User: The target is a PqqD family protein from Lysobacter daejeonensis.

Target sequence: MASNAHLSPDVRMQVTGTESVLLDLRSERYFGLNAVGTRVWQLLTANPSLQAAHQAVLQEYEVGADQLAQDMLTLVAQLAEAGLLTLDA

Starting nanobody, numbered sequentially along the chain: EVQLVESGGGLVQPGGSLRLSCAASGRTSRIFLMGWFRQAPGKGRELVASIGRRGGSTYYPDSVEGRFTISRDNAKRMVYLQMNSLRAEDTAVYYCAAIRTRKGFFFEPYWGQGTQVTVSS

The two are predicted to dock like this:
């Protein structure tokens, strides 16, 4: 969680309840995020620090810190593979 | 696999109404979002309504808010789009879409084949 994630400026989010639909304007593809994924995306919009996003979600949800860190790394890898964000080294 | 079949499209005059239906089949448990998209000739696909799993949470863009209503019947595995006060600019192919949970937080949609809506005098 020491990395920064830089969200693509070409992605638009449209929220439905606690979930969301993402549109990548470059590929014209749509994606879905569940409630936790939606919150992580919103946090990264304000602050690219994965560590800060991890801490914020821990304060907001009843989840284990290690499990959340693993799930967030998986999410970020999936988003990067889809071209929706890039990671710093 | 999730299969989605749209119906209810057709020709209607400006100011008229249509109700689109979307029947979902296959592995429909864990669908957490459903929506309607439209694509006019020469344009990209546009989200026009979405609805959460329990049906209480909805989203509409400004272009259709107040005119379109999405609803869902989970027992029948159906999603509907009520379109009122139709305008020529609503002419498009309308697609039903579903987003199903798998492992993780991030998902690609399943798409239906589309139903044509034409608003013309």
């Amino acid at each position: 969680m020491a990395s920064n994630a830089h969200l693509s400026p070409d992605v638009r989010m449209q929220v439905t309840g606690t979930e969301s639909v993402l549109l990548d304007l470059r590929s014209e593809r749509y994606f879905g995020l569940n409630a936790v994924g939606t919150r992580v995306w919103q946090l990264l919009t304000a602050n690219p620090s994965l560590q800060a996003a991890h801490q914020a979600v821990l304060q907001e949800y009843e989840v284990g810190a290690d499990q959340l860190a693993q799930d967030m790394l998986t999410l970020v890898a999936q988003l990067a593979e889809a071209g929706l964000l890039t990671l710093d080294a | 696999e999730v299969q989605l079949v749209e119906s209810g499209g057709g020709l209607v005059q400006p100011g008229g109404s249509l109700r689109l239906s979307c029947a979902a089949s296959g592995r429909t448990s864990r669908i957490f979002l459903m929506g309607w998209f439209r694509q006019a000739p020469g344009k990209g696909r546009e989200l026009v309504a979405s609805i959460g799993r329990r049906g209480g949470s909805t989203y509409y863009p400004d272009s259709v808010e107040g005119r379109f209503t999405i609803s869902r019947d989970n027992a029948k595995r159906m999603v509907y789009l009520q379109m009122n006060s139709l305008r020529a600019e609503d002419t498009a192919v309308y697609y039903c879409a579903a987003i199903r949970t798998r492992k993780g937080f991030f998902f690609e949609p399943y798409w239906g084949q589309g139903t044509q809506v034409t608003v013309s005098s």

Reply: Every structure and binding outcome here comes from prediction rather than measurement.

User: For the first trial, does p.Ile99Phe in CDR3 bring about stronger binding?

Reply: Yes, stronger binding is predicted. Isoleucine rests against the target's Gly32, while phenylalanine also reaches Val21 and Phe31. The larger ring probably covers this hydrophobic patch more fully. This variant becomes the working design.

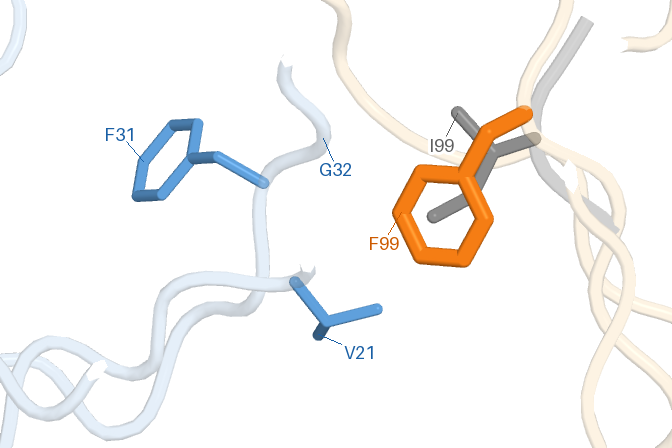
The p.Ile99Phe site with target Val21, Phe31 and Gly32, showing the old side chain in gray, the new in orange and target residues in blue. Here and below, any dashes link polar atoms that lie close in one sampled model; the discussion ignores those that don't recur across predictions.

User: What is your verdict on p.Arg102Ala in CDR3: a help, a hindrance or neither?

Reply: Neither, by prediction. Both arginine and alanine lack a lasting contact with the target, so the long, charged side chain seems dispensable. The working design keeps Arg102.

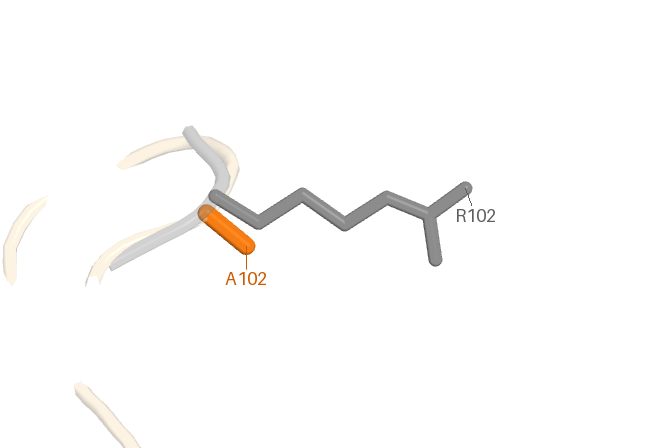
The p.Arg102Ala site, with no target residue near enough to draw.

User: Is the p.Leu33Phe variant, in CDR1, a stronger binder?

Reply: No, it is predicted to be weaker. The ring trades leucine's contact with target Thr16 for one with Val21. The binder gains some packing on target Tyr30, but its Ser50 and Leu47 lose hydrogen bonds to Thr16 and Tyr30, respectively. The bulkier residue may shift its neighbours out of place.

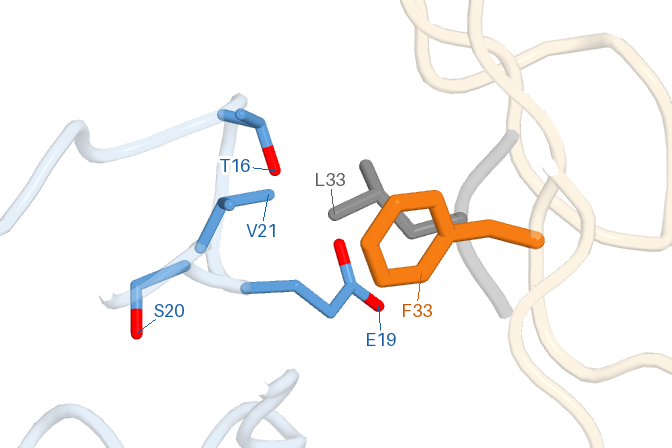
The p.Leu33Phe site with target Thr16, Glu19, Ser20 and Val21.

User: Does p.Leu33Ser enhance binding?

Reply: No, it sharply reduces predicted binding. Serine only grazes target Thr16, and the binder's Ser50 and Ser57 lose their hold on that residue too. Leucine's medium-sized hydrophobic side chain appears to support this whole cluster, and it stays.

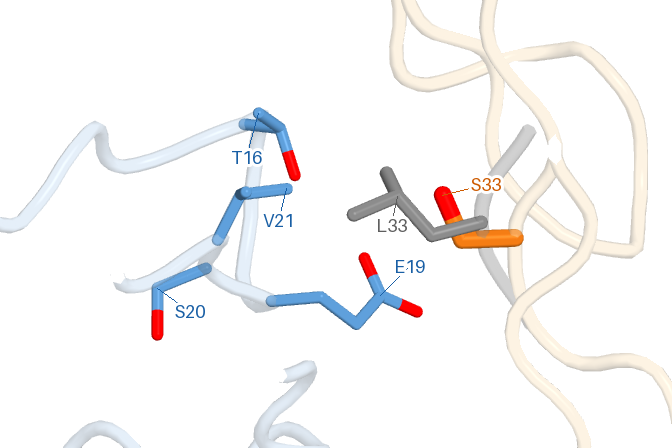
The p.Leu33Ser site with target Thr16, Glu19, Ser20 and Val21.

User: Say what p.Ser50Gly in CDR2 does to the interaction.

Reply: It loosens the modelled interaction. Serine both touches and hydrogen-bonds to target Thr16, whereas glycine hardly reaches it, and the binder's Ser57 loses contact as well. Having no side chain here probably leaves a gap, so Ser50 remains.

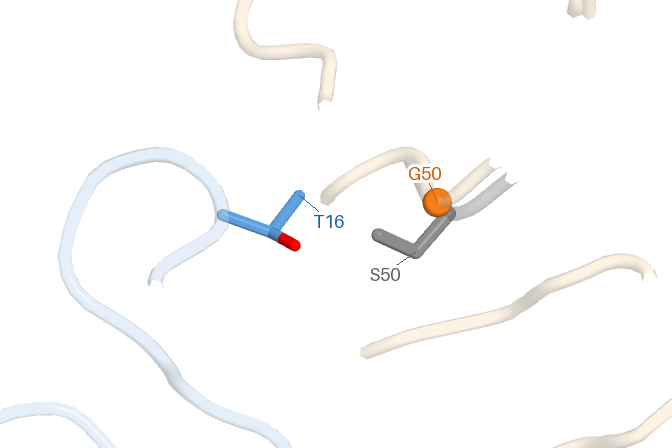
The p.Ser50Gly site with target Thr16.

User: Does p.Phe99Asn give stronger binding than the working design?

Reply: No, predicted binding weakens greatly. Phenylalanine lies against target Val21, Phe31 and Gly32, but with asparagine no reliable bound arrangement emerges. A small polar amide is presumably a poor partner for that greasy surface.

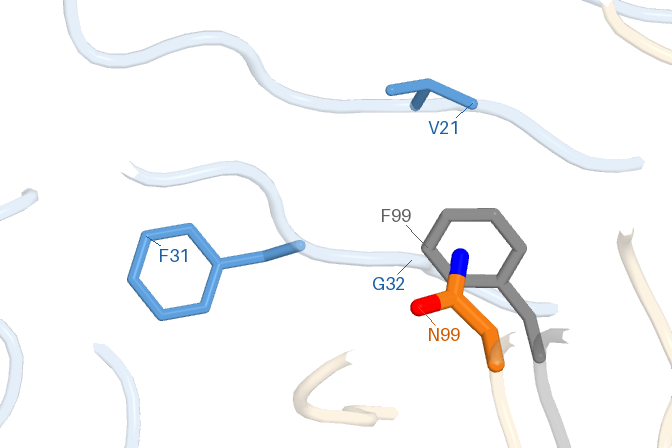
The p.Phe99Asn site with target Val21, Phe31 and Gly32.

User: Would p.Phe105Gly in CDR3 help, hinder or do neither?

Reply: Neither, in the predictions. Glycine gives up the ring's packing against target Asn34, Val36, Gly37, Leu68, Asp71 and Leu75, but keeps the backbone hydrogen bond to Asn34. The contacts do not explain why losing so much costs so little, though the backbone may be what counts here.

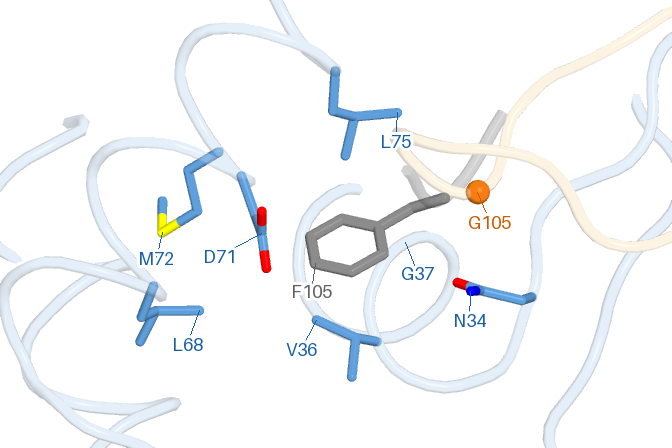
The p.Phe105Gly site with target Asn34, Val36, Gly37 and nearby helix residues.

User: Is the p.Phe105Leu variant a stronger binder?

Reply: No, it is expected to bind about as well. Leucine keeps the backbone bond to target Asn34 and the ring's other contacts except Leu68. This again suggests a tolerant position, and Phe105 stays.

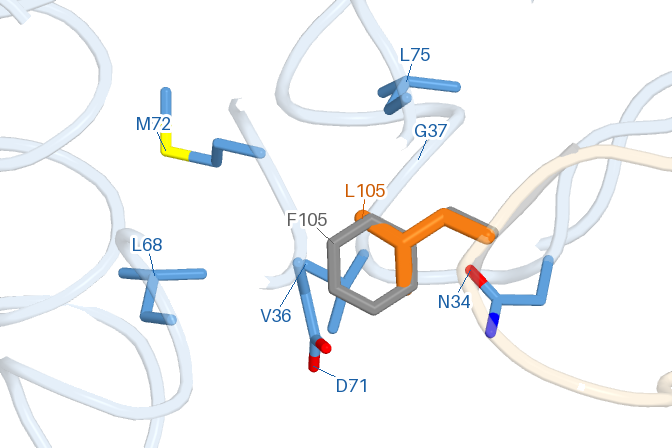
The p.Phe105Leu site with target Asn34, Val36, Gly37 and nearby helix residues.

User: Does p.Ser57Arg in CDR2 enhance binding?

Reply: No, it reduces computed binding. Serine sits against target Thr16, while arginine lies against Gly17 instead. The binder's Ser50 loses its hydrogen bond to Thr16, and its Phe32 loses contact with target Leu33 and Asn34. The long, charged side chain seems to unsettle the fit, so Ser57 stays.

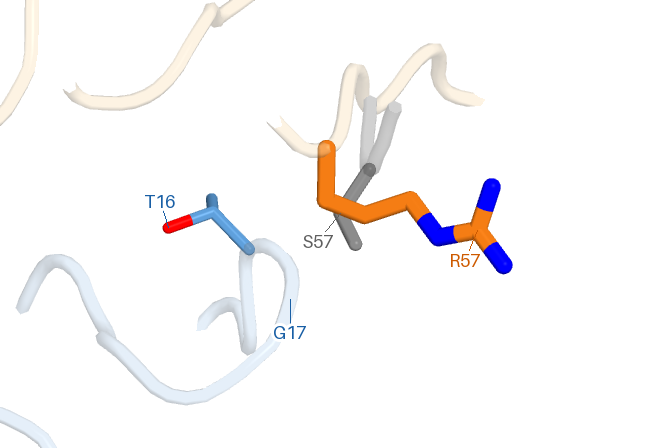
The p.Ser57Arg site with target Thr16 and Gly17.

User: What does p.Phe99Leu do to the interaction?

Reply: It loosens the predicted interaction severely. The ring's fit against target Val21, Phe31 and Gly32 gives way to a complex that cannot be placed with confidence. Hydrophobicity alone appears insufficient, and shape probably matters too.

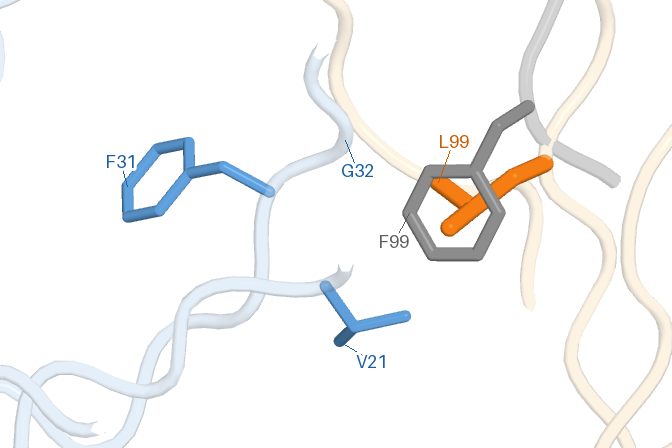
The p.Phe99Leu site with target Val21, Phe31 and Gly32.

User: Does p.Thr58Phe in CDR2 bring about stronger binding?

Reply: No, predicted binding roughly matches the working design. Either residue merely brushes target Thr16, so the ring finds little to grip. A new contact between binder Leu47 and target Val21 brings no evident benefit, and Thr58 stays.

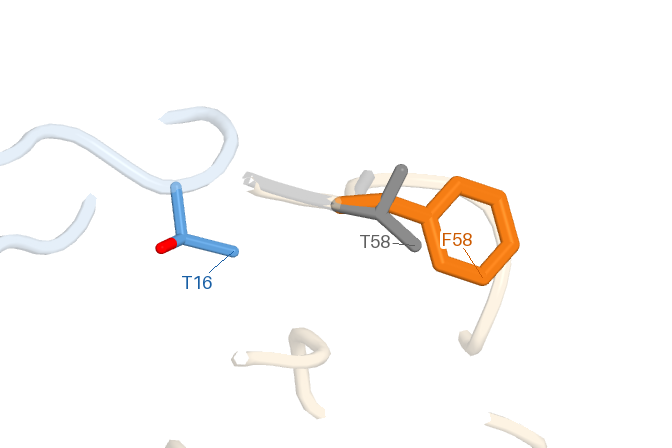
The p.Thr58Phe site with target Thr16.

User: Is p.Ile51Leu in CDR2 a help, a hindrance or neither?

Reply: Neither, as modelled. Both isomers make only glancing contact with target Thr16. The binder's Leu33 shifts from Thr16 to target Glu19 and Val21, apparently an even trade. Ile51 is retained.

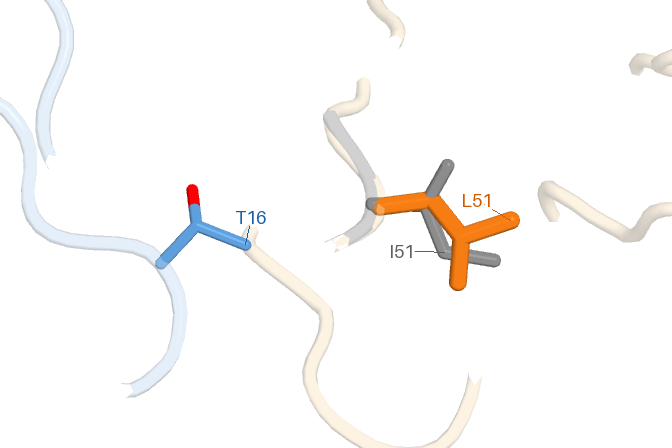
The p.Ile51Leu site with target Thr16.

User: Is the p.Phe32Val variant, in CDR1, a stronger binder?

Reply: No, its predicted binding is about the same. Phenylalanine touches target Glu19, Gly32, Leu33 and Asn34, while valine makes no persistent contact. The binder's Phe107 picks up packing on target Gly32 and Leu33, which may compensate. The mutation is not kept.

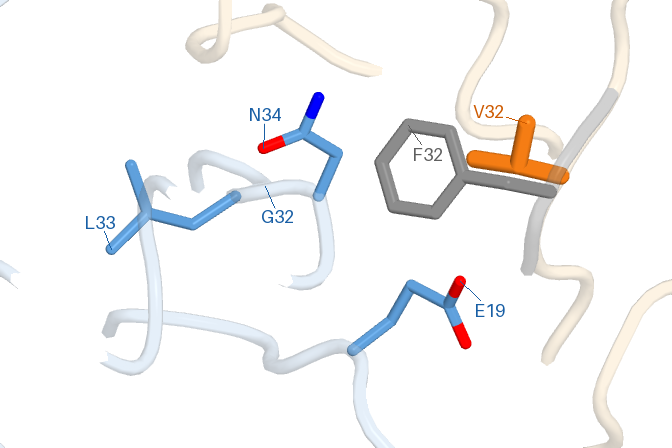
The p.Phe32Val site with target Glu19, Gly32, Leu33 and Asn34.

User: Does p.Phe32His enhance binding?

Reply: Yes, it greatly enhances predicted binding. Histidine drops phenylalanine's other contacts but stays against target Glu19 and hydrogen-bonds to it. A ring that can donate a hydrogen bond likely suits this carboxylate better than a nonpolar one.

Elsewhere, binder Leu33 gains contact with target Glu19 and Ser20, and Phe99 with Tyr30. The gain comes despite binder Phe106 losing some packing and Glu108 losing its salt bridge to target Arg29. His32 joins the working design.

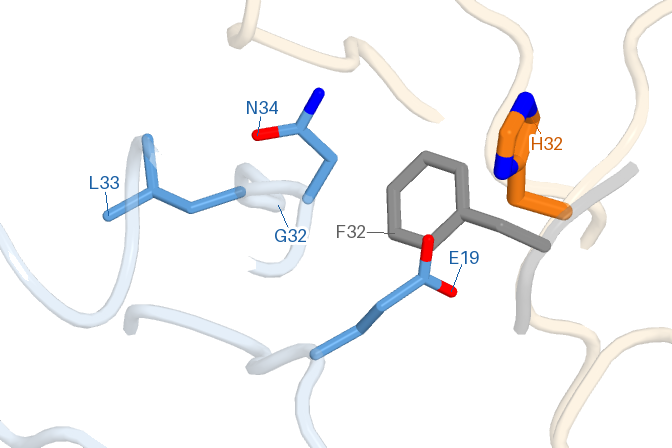
The p.Phe32His site with target Glu19, Gly32, Leu33 and Asn34.

User: Say what p.Phe107Leu in CDR3 does to the interaction.

Reply: It tightens the predicted interaction. Leucine preserves the backbone hydrogen bond to target Gly32 and the packing on Gly32, Leu33 and Asn34, but no longer touches Glu19. It may leave more room for the binder's His32 there, though the contacts alone do not establish that. Leu107 is carried forward.

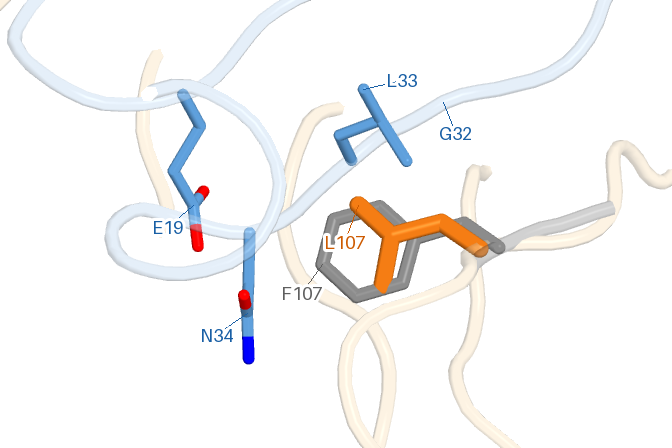
The p.Phe107Leu site with target Glu19, Gly32, Leu33 and Asn34.

User: Does p.Phe99Val give stronger binding than the working design?

Reply: No, predicted binding weakens dramatically. Phenylalanine now spans target Val21, Tyr30 and Phe31, and valine yields no dependable model of the complex. It is probably too short to bridge those residues.

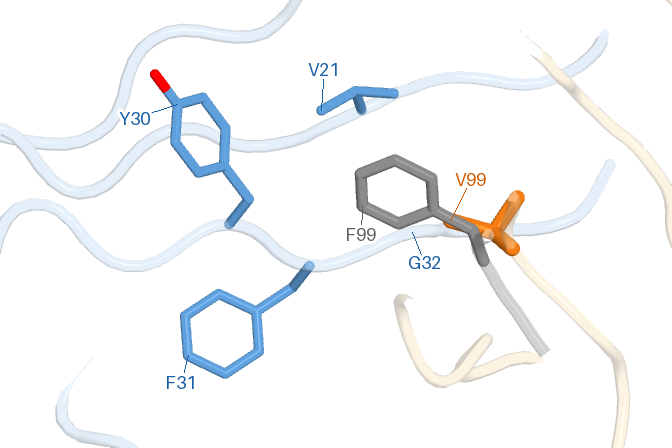
The p.Phe99Val site with target Val21, Tyr30, Phe31 and Gly32.

User: What is your verdict on p.Phe106Tyr in CDR3?

Reply: A hindrance, by prediction. Tyrosine keeps contact with target Phe31 and Gln78 but loses Leu75 and Leu79, suggesting that its hydroxyl is unwelcome among the leucines. Despite new contacts with target Asn34 and Met72, binder Phe99 and Pro109 come away from Tyr30, and Lys103 loses its backbone bond to Gln78. Phe106 stays.

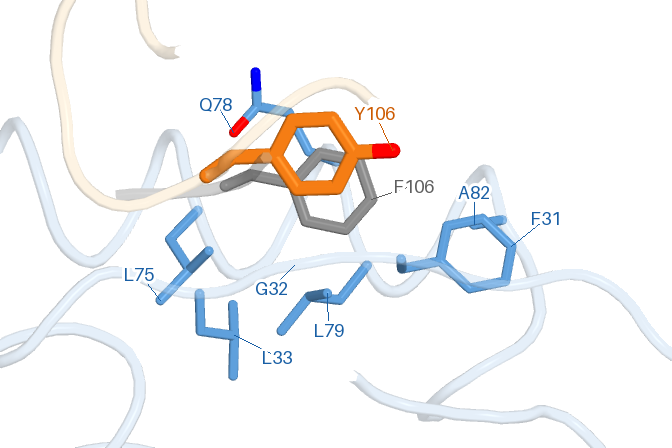
The p.Phe106Tyr site with target residues including Phe31, Leu75, Gln78 and Leu79.

User: Is the p.Ser50Met variant a stronger binder?

Reply: No, it is expected to bind about as well. Methionine gives up the hydrogen bond to target Thr16 but still lies against it and also reaches Val21. Taken with the glycine result, this suggests that extra packing can replace the bond. Ser50 is retained.

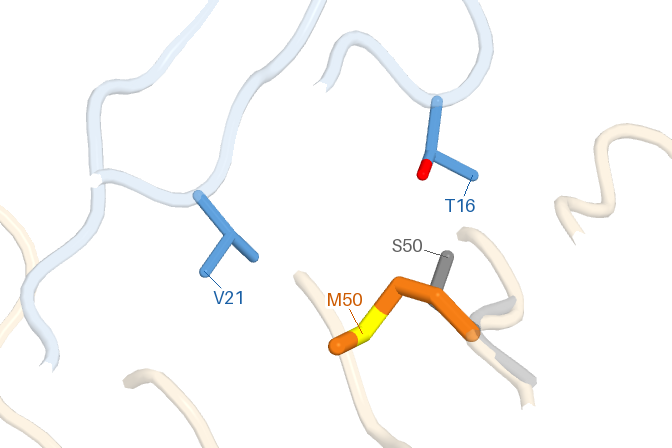
The p.Ser50Met site with target Thr16 and Val21.

User: Does p.Phe99Trp enhance binding?

Reply: No, it reduces predicted binding substantially. Tryptophan still meets target Val21 and Phe31, and even hydrogen-bonds to the Phe31 backbone, but loses Tyr30. The double ring is probably too large to sit as phenylalanine does, and the working design is unchanged.

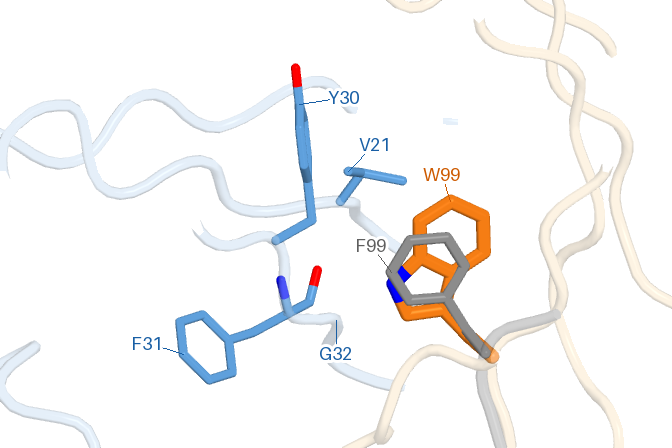
The p.Phe99Trp site with target Val21, Tyr30, Phe31 and Gly32.

User: Which design is best overall?

Reply: The one carrying p.Phe32His, p.Ile99Phe and p.Phe107Leu. It is predicted to bind far better than the starting nanobody, with a confidently modelled interface.

Its sequence: EVQLVESGGGLVQPGGSLRLSCAASGRTSRIHLMGWFRQAPGKGRELVASIGRRGGSTYYPDSVEGRFTISRDNAKRMVYLQMNSLRAEDTAVYYCAAFRTRKGFFLEPYWGQGTQVTVSS

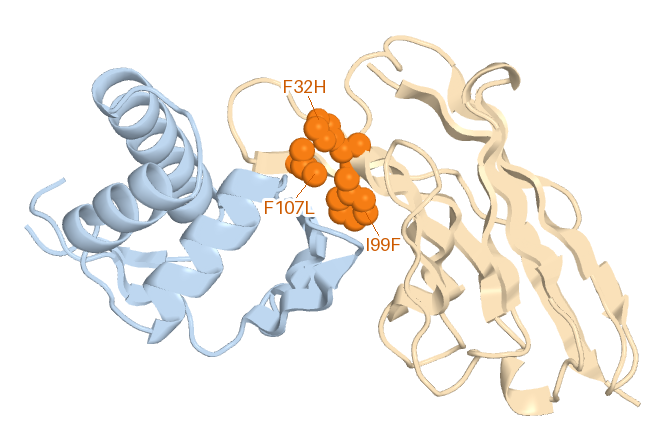
The whole final complex, with the target in pale blue, the binder in pale orange and the changed side chains as orange spheres.

User: What does this target want from a binder?

Reply: The predictions favor phenylalanine at binder position 99, against target Val21, Tyr30 and Phe31. Isoleucine does less well, and asparagine, leucine, valine and tryptophan do far worse. They also favor histidine at 32, hydrogen-bonded to target Glu19, leucine at 107, and phenylalanine over tyrosine at 106, beside target Leu75 and Leu79.

Around target Thr16, they favor leucine at binder position 33, serine or methionine at 50, and serine at 57. The changes to avoid there are serine or phenylalanine at 33, glycine at 50 and arginine at 57.

The backbones of binder residues 105 and 107 bond to target Asn34 and Gly32, while framework Phe37, Arg45 and Trp111 meet target Tyr30, though the importance of these contacts is untested. Binder positions 51, 58, 102 and 105 tolerate the substitutions tried, with no predicted gain.